The target is cytidylate kinase from Candidatus Woesearchaeota archaeon.

Target sequence: MKITISGLAGSGKSTVAKLLAERLNYEYYSLGQLMREIAKERKSTIMELSRKAEKDDSIDRQLDEKQKGIGRKSDNFVMDSRLGFHFIPDSFKIFLDVDVKEAAKRVHRHDRTEEKYNNLDEASEHLERRMQSEKRRYEQYYDIEFPLKEHFDLVIDTTDRKPGEIVGIILEKIKER

Starting minibinder sequence: SMTKAEKLKEILKILYEAQSFVFRKSKKYLKHVEEIEKNNGKPSVVNDFILDPYEDAMERIYELLKIVEELLEEEEQ

A model of the two together, with the target as the first chain:
Amino acid sequence: MKITISGLAGSGKSTVAKLLAERLNYEYYSLGQLMREIAKERKSTIMELSRKAEKDDSIDRQLDEKQKGIGRKSDNFVMDSRLGFHFIPDSFKIFLDVDVKEAAKRVHRHDRTEEKYNNLDEASEHLERRMQSEKRRYEQYYDIEFPLKEHFDLVIDTTDRKPGEIVGIILEKIKER
Amino acid sequence: SMTKAEKLKEILKILYEAQSFVFRKSKKYLKHVEEIEKNNGKPSVVNDFILDPYEDAMERIYELLKIVEELLEEEEQ
Repeated sequence: MKITISGLAGSGKSTVAKLLAERLNYEYYSLGQLMREIAKERKSTIMELSRKAEKDDSIDRQLDEKQKGIGRKSDNFVMDSRLGFHFIPDSFKIFLDVDVKEAAKRVHRHDRTEEKYNNLDEASEHLERRMQSEKRRYEQYYDIEFPLKEHFDLVIDTTDRKPGEIVGIILEKIKER
Repeated sequence: SMTKAEKLKEILKILYEAQSFVFRKSKKYLKHVEEIEKNNGKPSVVNDFILDPYEDAMERIYELLKIVEELLEEEEQ
């Protein structure tokens, strides 16, 4: 089975994807691995690639083609990529959702001060701005409305669940198929 | 030497500081991405890719914070 995992910032996507791949004894792929491959092929650092991508789309196309290539040539994998569902349309498409207040705690937890309340507000704002920035780029570059739960075969709320519980839900849904 | 509870409190302090540092890096880079957008630049998924490791690190630190907080609660009972 081909599985793609998308999700909101702070949803625990990478943790869930790795654990799921372990439980299925599947290959694990991530956008980070593909970017490191591109960096090696181009003899560049990730930051140099990021700056180059600001001026031309050759790196974006190479990244897209690597995802498509995995989808065509491989099976029994988990793809940890927000847009993996788009590039591997025959995958089982999972979306991990999270309440913004919980996501904020996961990225900037501070204990017991006035600074704590300001830090949580800052974290919530940061995550919201990141989501809006991603939404604009995915719509502009790929003509995809994101996030849109209709793109996915399974949507899981991670707010009050541990990674093992989330993987358990996924495994049951896979077994039903 | 330090008690177990004192060691756990020191670990919590280090983890809070580390997460705050990574969060500030994430904020700075998102501001860079937004500046590209404002200047009619062509931000890409590659620019967003830089943010993902920061987020993953912050979430992993959060998981450690929860574990250490539970251990400290058990120790102080």

All structures and outcomes here are computed predictions, not measurements.

The first design mutates the binder with Q19N, D52Q and Y62F, and is computed to be unfavorable, leaving the starting sequence as the current lead. The shorter N19 hydrogen-bonds to target H108 and the R109 backbone but no longer to the R106 backbone. Neutral Q52 gives up salt bridges to target R82 and R130, and F62 lacks the hydroxyl that bonds to target E102. Any of these polar losses could be responsible.

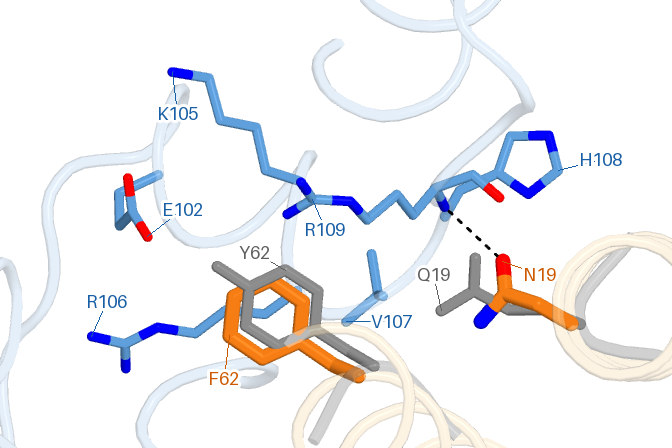
Q19N and Y62F near target E102 and K105 through R109, with old side chains gray, new ones orange and target residues blue. The close-ups each come from a single predicted structure, whose polar contacts are dashed; the discussion ignores those that don't recur across predictions.

F23M alone is a predicted loss. On the binder's first helix, F23 lies against target H108, E122, A123 and H126, whereas methionine touches only V107 and H126. Nearby, binder Q19 loses its bond to the target R106 backbone. A broad, rigid ring probably fills this patch better than a flexible chain.

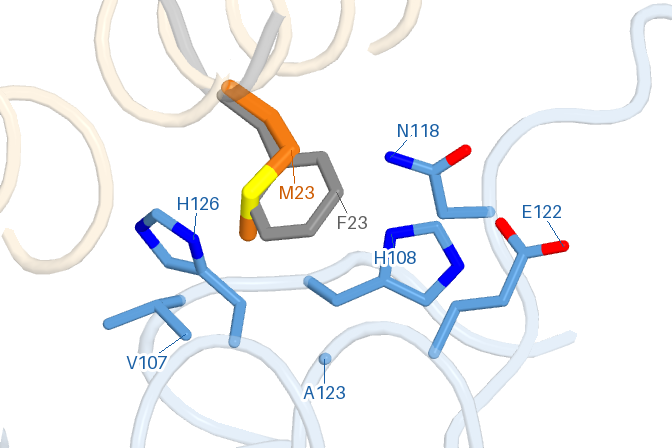
F23M among target V107, H108, E122, A123 and H126.

Y16F, P43A and E55Y together give a predicted gain, and all three enter the current lead. On the second helix, Y55 trades glutamate's salt bridges to target R82 and R130 for contact with V107, L127 and R130 and a hydrogen bond to H126, while staying against A9. F16 adds target H110 to its neighbors, and A43, in the loop, still touches target R137. Filling a partly nonpolar pocket with tyrosine is a plausible explanation, though this design does not isolate it.

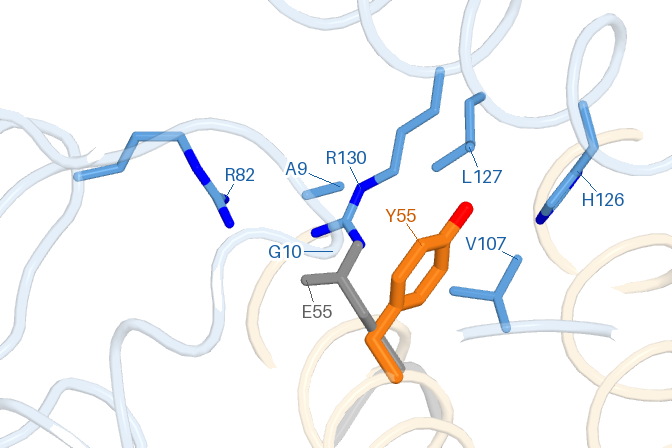
E55Y with target A9, R82, V107, H126, L127 and R130.

With Q19F, L30F and E37I, the design is expected to be a much weaker binder. F19 cannot reproduce glutamine's hydrogen bonds to the target R106 and R109 backbone and sits by L120 and A123 instead. Binder F16 and F23 also lose contacts with the target's H108–H110 loop, suggesting that the first helix shifts. F30 adds contact with target S133, while I37 forfeits a hydrogen bond to that serine and salt bridges to target R136 and R137.

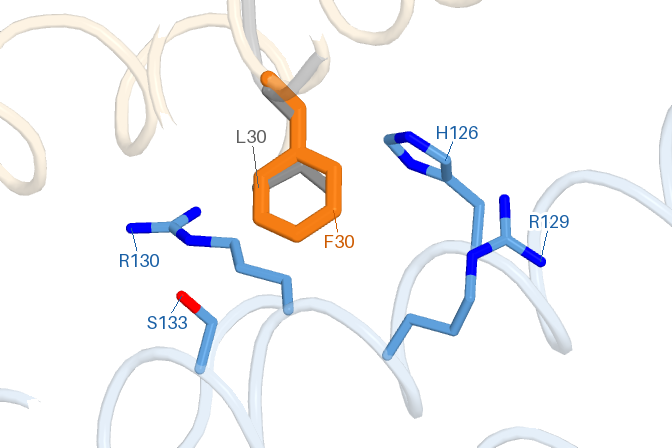
L30F beside target H126, R129, R130 and S133.

I36L is computed to be favorable and is carried forward. Either side chain rests against target E54, so the direct contact does not explain the result. In the adjoining binder loop, K42 gains hydrogen bonds to the target A53 and D56 backbone, and S44 meets target Y141. Leucine's different branching may let that loop settle better.

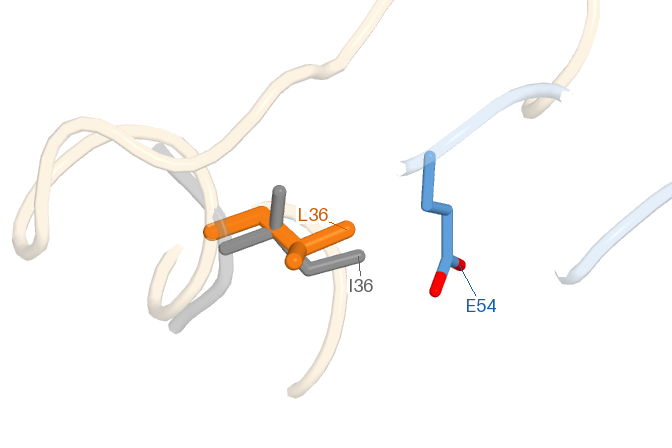
I36L next to target E54.

Q19E produces a predicted loss. Glutamate hydrogen-bonds to target H108 and the R109 backbone but drops the R106 backbone bond and the V107 contact. Because size hardly changes, the likely cause is chemical: glutamine can both donate and accept hydrogen bonds along a backbone, while charged glutamate can only accept.

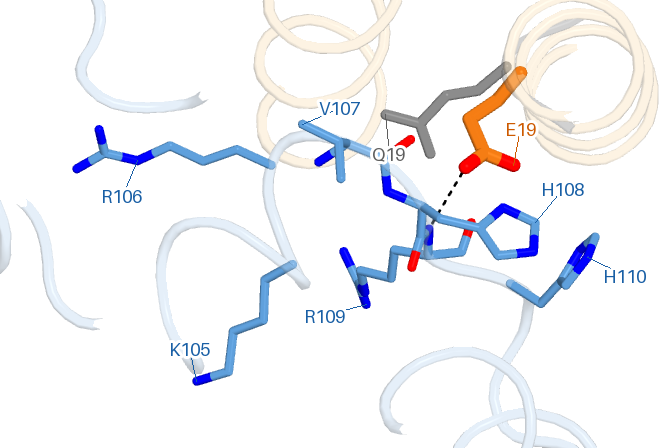
Q19E along target K105 through H110.

Combining E34H, D52S and Y62L is computed to be strongly unfavorable. In the current lead, E34 pairs with target R129, D52 pairs with target R82 and R130, and Y62 lies along target K105, R106 and R109. The mutant cannot be placed reliably on the target, so its contacts are unknown. Removing acids that face arginines is a plausible contributor.

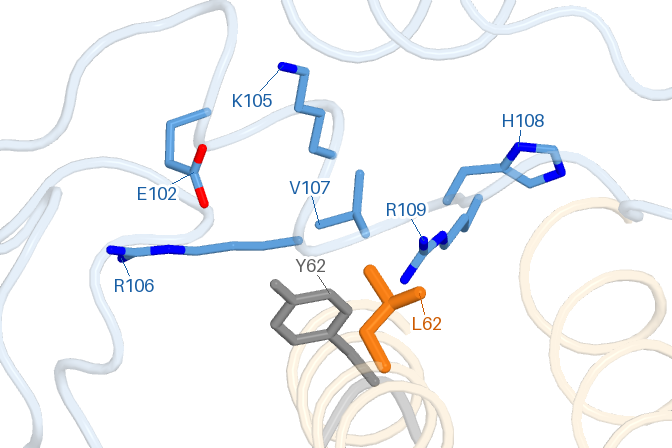
Y62L with target K105, R106 and R109.

A large predicted loss follows F16L, L51F and M58D. L16 only grazes target R109, which phenylalanine rests against, while F51 preserves the contact with target R130. D58 brings a carboxylate up to target V107 in place of a nonpolar chain. The cost of holding a charge against valine and the thinner contact at binder position 16 may both count.

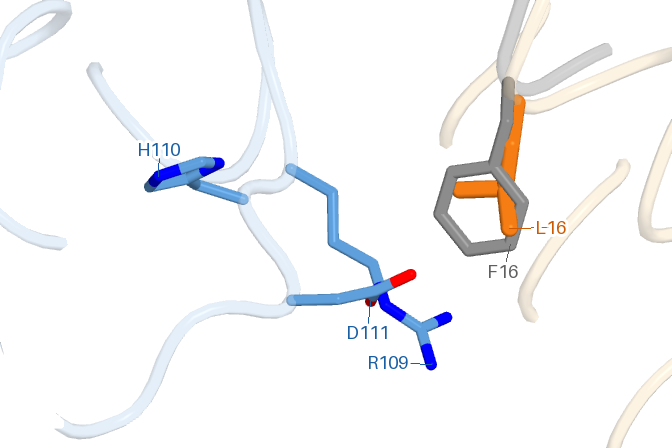
F16L near target R109, H110 and D111.

The design carrying K42R, P53S and A58 in place of methionine (M58A) is expected to be a stronger binder and becomes the current lead. R42 keeps most of lysine's contacts, including the salt bridge to target D60, though not the one to D57. A58 still touches target V107, and neither residue at binder position 53 makes a lasting target contact. The contacts offer no clear cause, although removing a proline could relax the second helix.

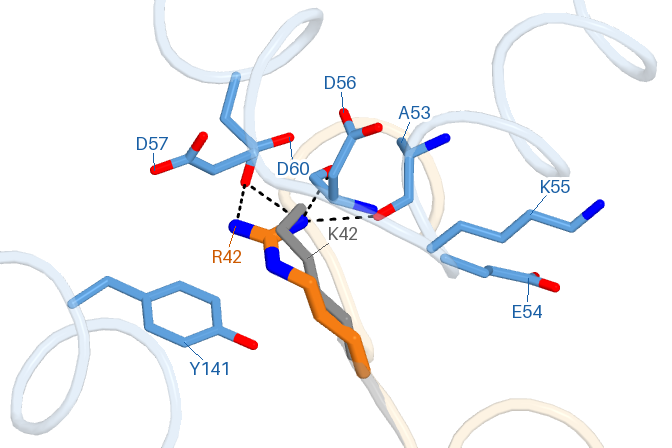
K42R among target A53, E54, D56, D57, D60 and Y141.

S26A, V45G and N47H are computed to be unfavorable as a set. A26 has no hydroxyl to bond to target H126, and G45 replaces valine's contact with target D60 by a backbone hydrogen bond. H47 retains the bond to target E54 and adds contacts with S50 and A53. These additions may not offset the lost serine bond or the flexibility that glycine brings to a helix.

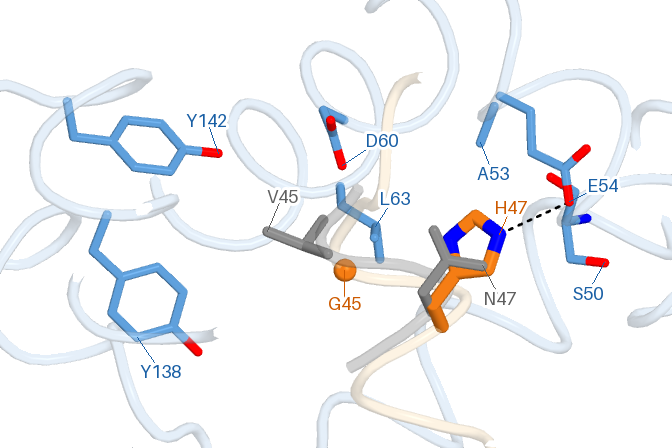
V45G and N47H near target S50, A53, E54 and D60.

F16I, L30F and D48V amount to a predicted loss. I16 largely withdraws from target R109, H110 and D111. F30 again reaches target S133, while binder S26 loses its bond to target H126. V48 removes a charge repulsion with target E134 but also the salt bridges to R130 and R137, so the aspartate may be worth keeping despite its acidic neighbor.

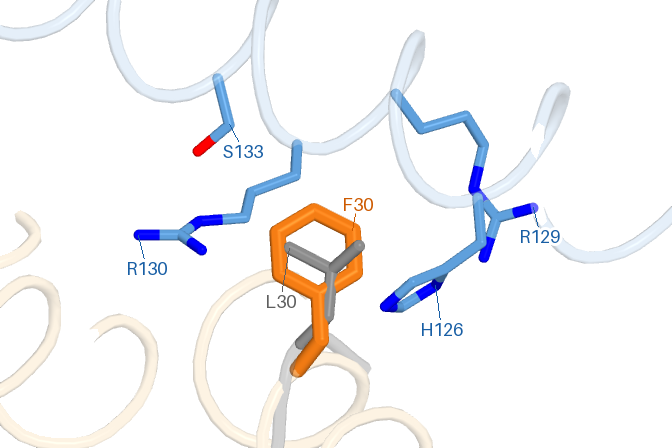
L30F with target H126, R129, R130 and S133.

A much weaker binder is expected from F16Y, Q19Y and R42F. Y16 restores the starting residue and stays on the target R109–D111 loop. Y19 remains close by but loses glutamine's bonds to the target backbone. F42 occupies arginine's site without the salt bridge to target D60 or the bonds to the A53 and D56 backbone. At binder positions 19 and 42, ring contact seems a poor substitute for directed polar bonds.

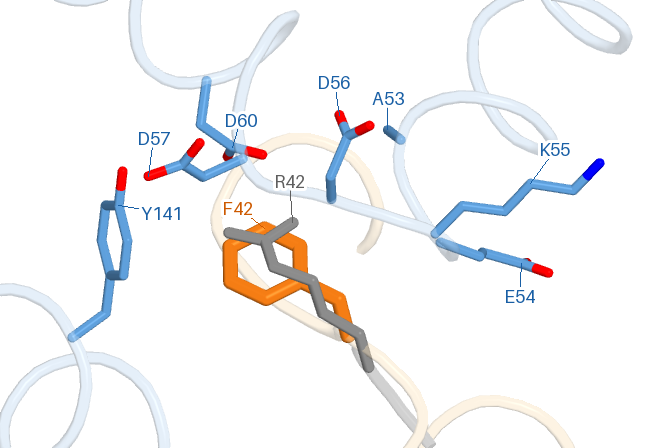
R42F beside target E54, D56, D57, D60 and Y141.

L30D, A58G and Y62F bring a large predicted loss. D30 hydrogen-bonds to target H126 but abandons leucine's spread across H126, R129 and R130. These arginines may offer the site their nonpolar stems more than their charges. G58 scarcely reaches target V107 and could loosen the helix, while F62 keeps the same neighbors as tyrosine. Binder F23 and S26 also lose their hold on target H126.

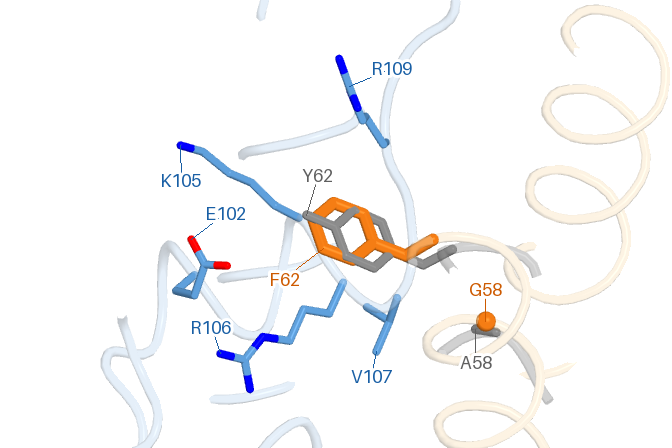
Y62F and A58G near target K105, R106, V107 and R109.

K27D is computed to be about neutral and is not carried forward. Lysine's salt bridge to target E122 becomes a repulsion, but aspartate finds a salt bridge to target R129 and a hydrogen bond to H126, which binder S26 releases. The changes seem to cancel, as might happen where partners of both charges are within reach.

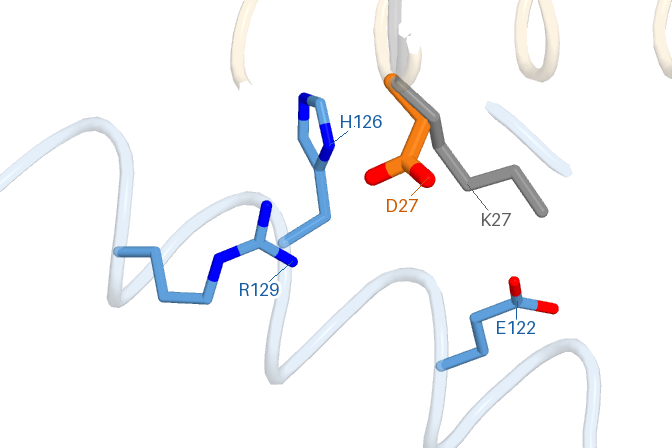
K27D among target E122, H126 and R129.

With L36Q, F49R and R60I, the design is expected to be a weaker binder. Q36 stays against target E54, and binder position 60 has no persistent target contact before or after. R49 keeps phenylalanine's contacts with target L31, G32 and M35 but loses I46. Placing a charge in this hydrophobic patch is the most evident possible cost.

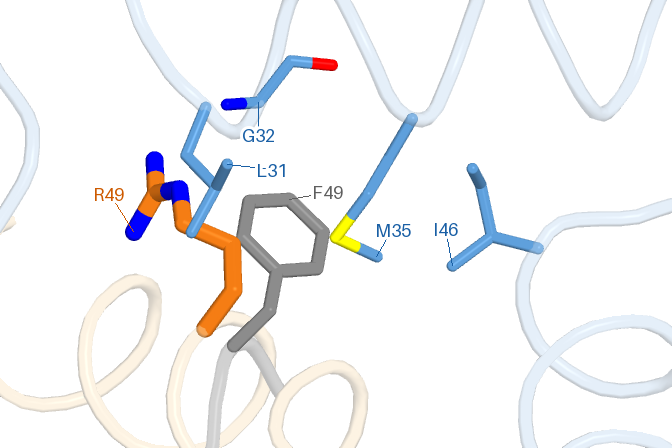
F49R with target L31, G32, M35 and I46.

The combination of E37M, N47H and K66E is a predicted loss. M37 merely touches target R137, where glutamate forms salt bridges to R136 and R137 and a hydrogen bond to S133. H47 broadens its contact around target S50, A53 and E54, and E66 gains a salt bridge to target K162. The polar network of binder E37 may be worth more than these additions.

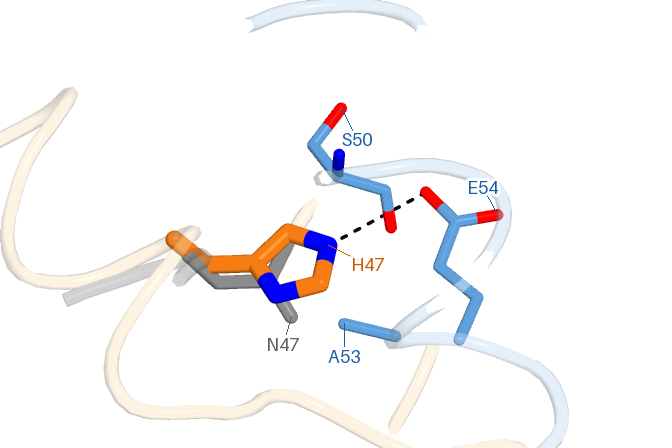
N47H beside target S50, A53 and E54.

S26A, N47H and Y55E are together computed to be unfavorable. Returning to E55 recovers a salt bridge to target R130 and keeps a bond to H126, but gives up contact with A9 and L127. A26 again loses its bond to target H126, and H47 adds one to the target S50 backbone. The result fits a preference for tyrosine, although the other two mutations also appear in an earlier predicted loss.

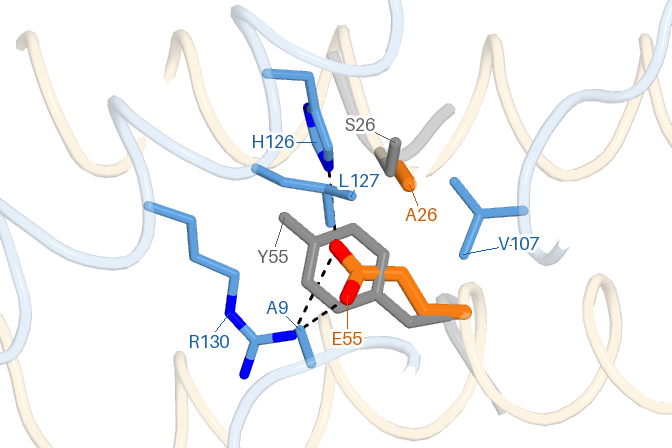
Y55E and S26A near target A9, V107, H126, L127 and R130.

S26T, L51N and E59K lead to a large predicted loss. T26 preserves the bond to target H126, and N51 still touches target R130. K59 loses glutamate's hydrogen bonds to the target G10 and G12 backbone and puts a positive charge near R106. Backbone amides in glycine-rich loops often cradle anions, which makes the charge reversal the likeliest cause.

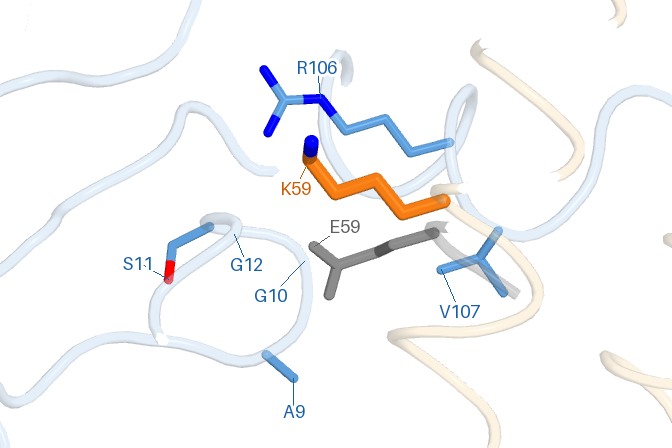
E59K with target A9 through G12, R106 and V107.

The best design overall carries Y16F, I36L, K42R, P43A, P53S, E55Y and M58A. It has a confidently modelled interface and is expected to be a much stronger binder than the start.

Final sequence: SMTKAEKLKEILKILFEAQSFVFRKSKKYLKHVEELEKNNGRASVVNDFILDSYYDAAERIYELLKIVEELLEEEEQ

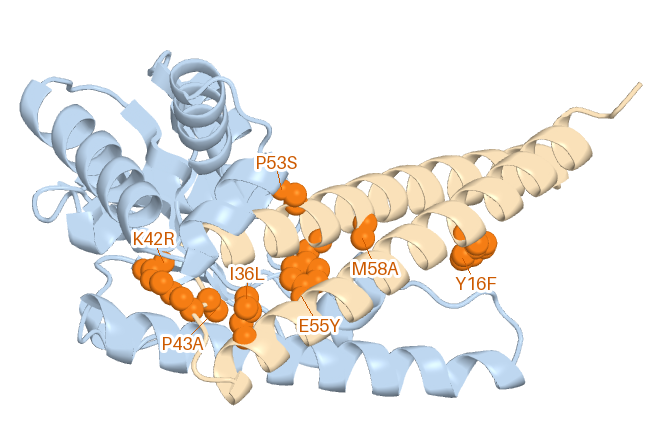
The whole final complex, with the target pale blue, the binder pale orange and side chains that differ from the start as orange spheres.

The predictions favor a binder that combines nonpolar contact with well-placed polar groups, and single mutations give the firmest guidance. Binder position 19 prefers glutamine for bonding to the target R106 and R109 backbone. Position 23 prefers phenylalanine to methionine against target H108 and H126, and position 36 prefers leucine to isoleucine. Position 27 accepts either lysine or aspartate.

The remaining preferences are inferred from grouped mutations. The predictions favor acids at binder positions 34, 37, 48 and 52, facing target R82, R129, R130, R136 and R137, and at position 59, facing the target's glycine-rich loop. They favor binder F16 on the target R109–D111 loop, L30 across target H126 and the neighboring arginines, F49 in the patch around target M35 and I46, and Y55 among target A9, V107 and L127. Binder position 42 suits a positive hydrogen-bond donor near target D60, and alanine is enough at position 58.

The changes to avoid, by these predictions, are aromatic rings at binder positions 19 and 42, charges at the nonpolar positions 30, 49 and 58, and removal or reversal of the interface acids. New contacts elsewhere repeatedly fail to make up for such changes.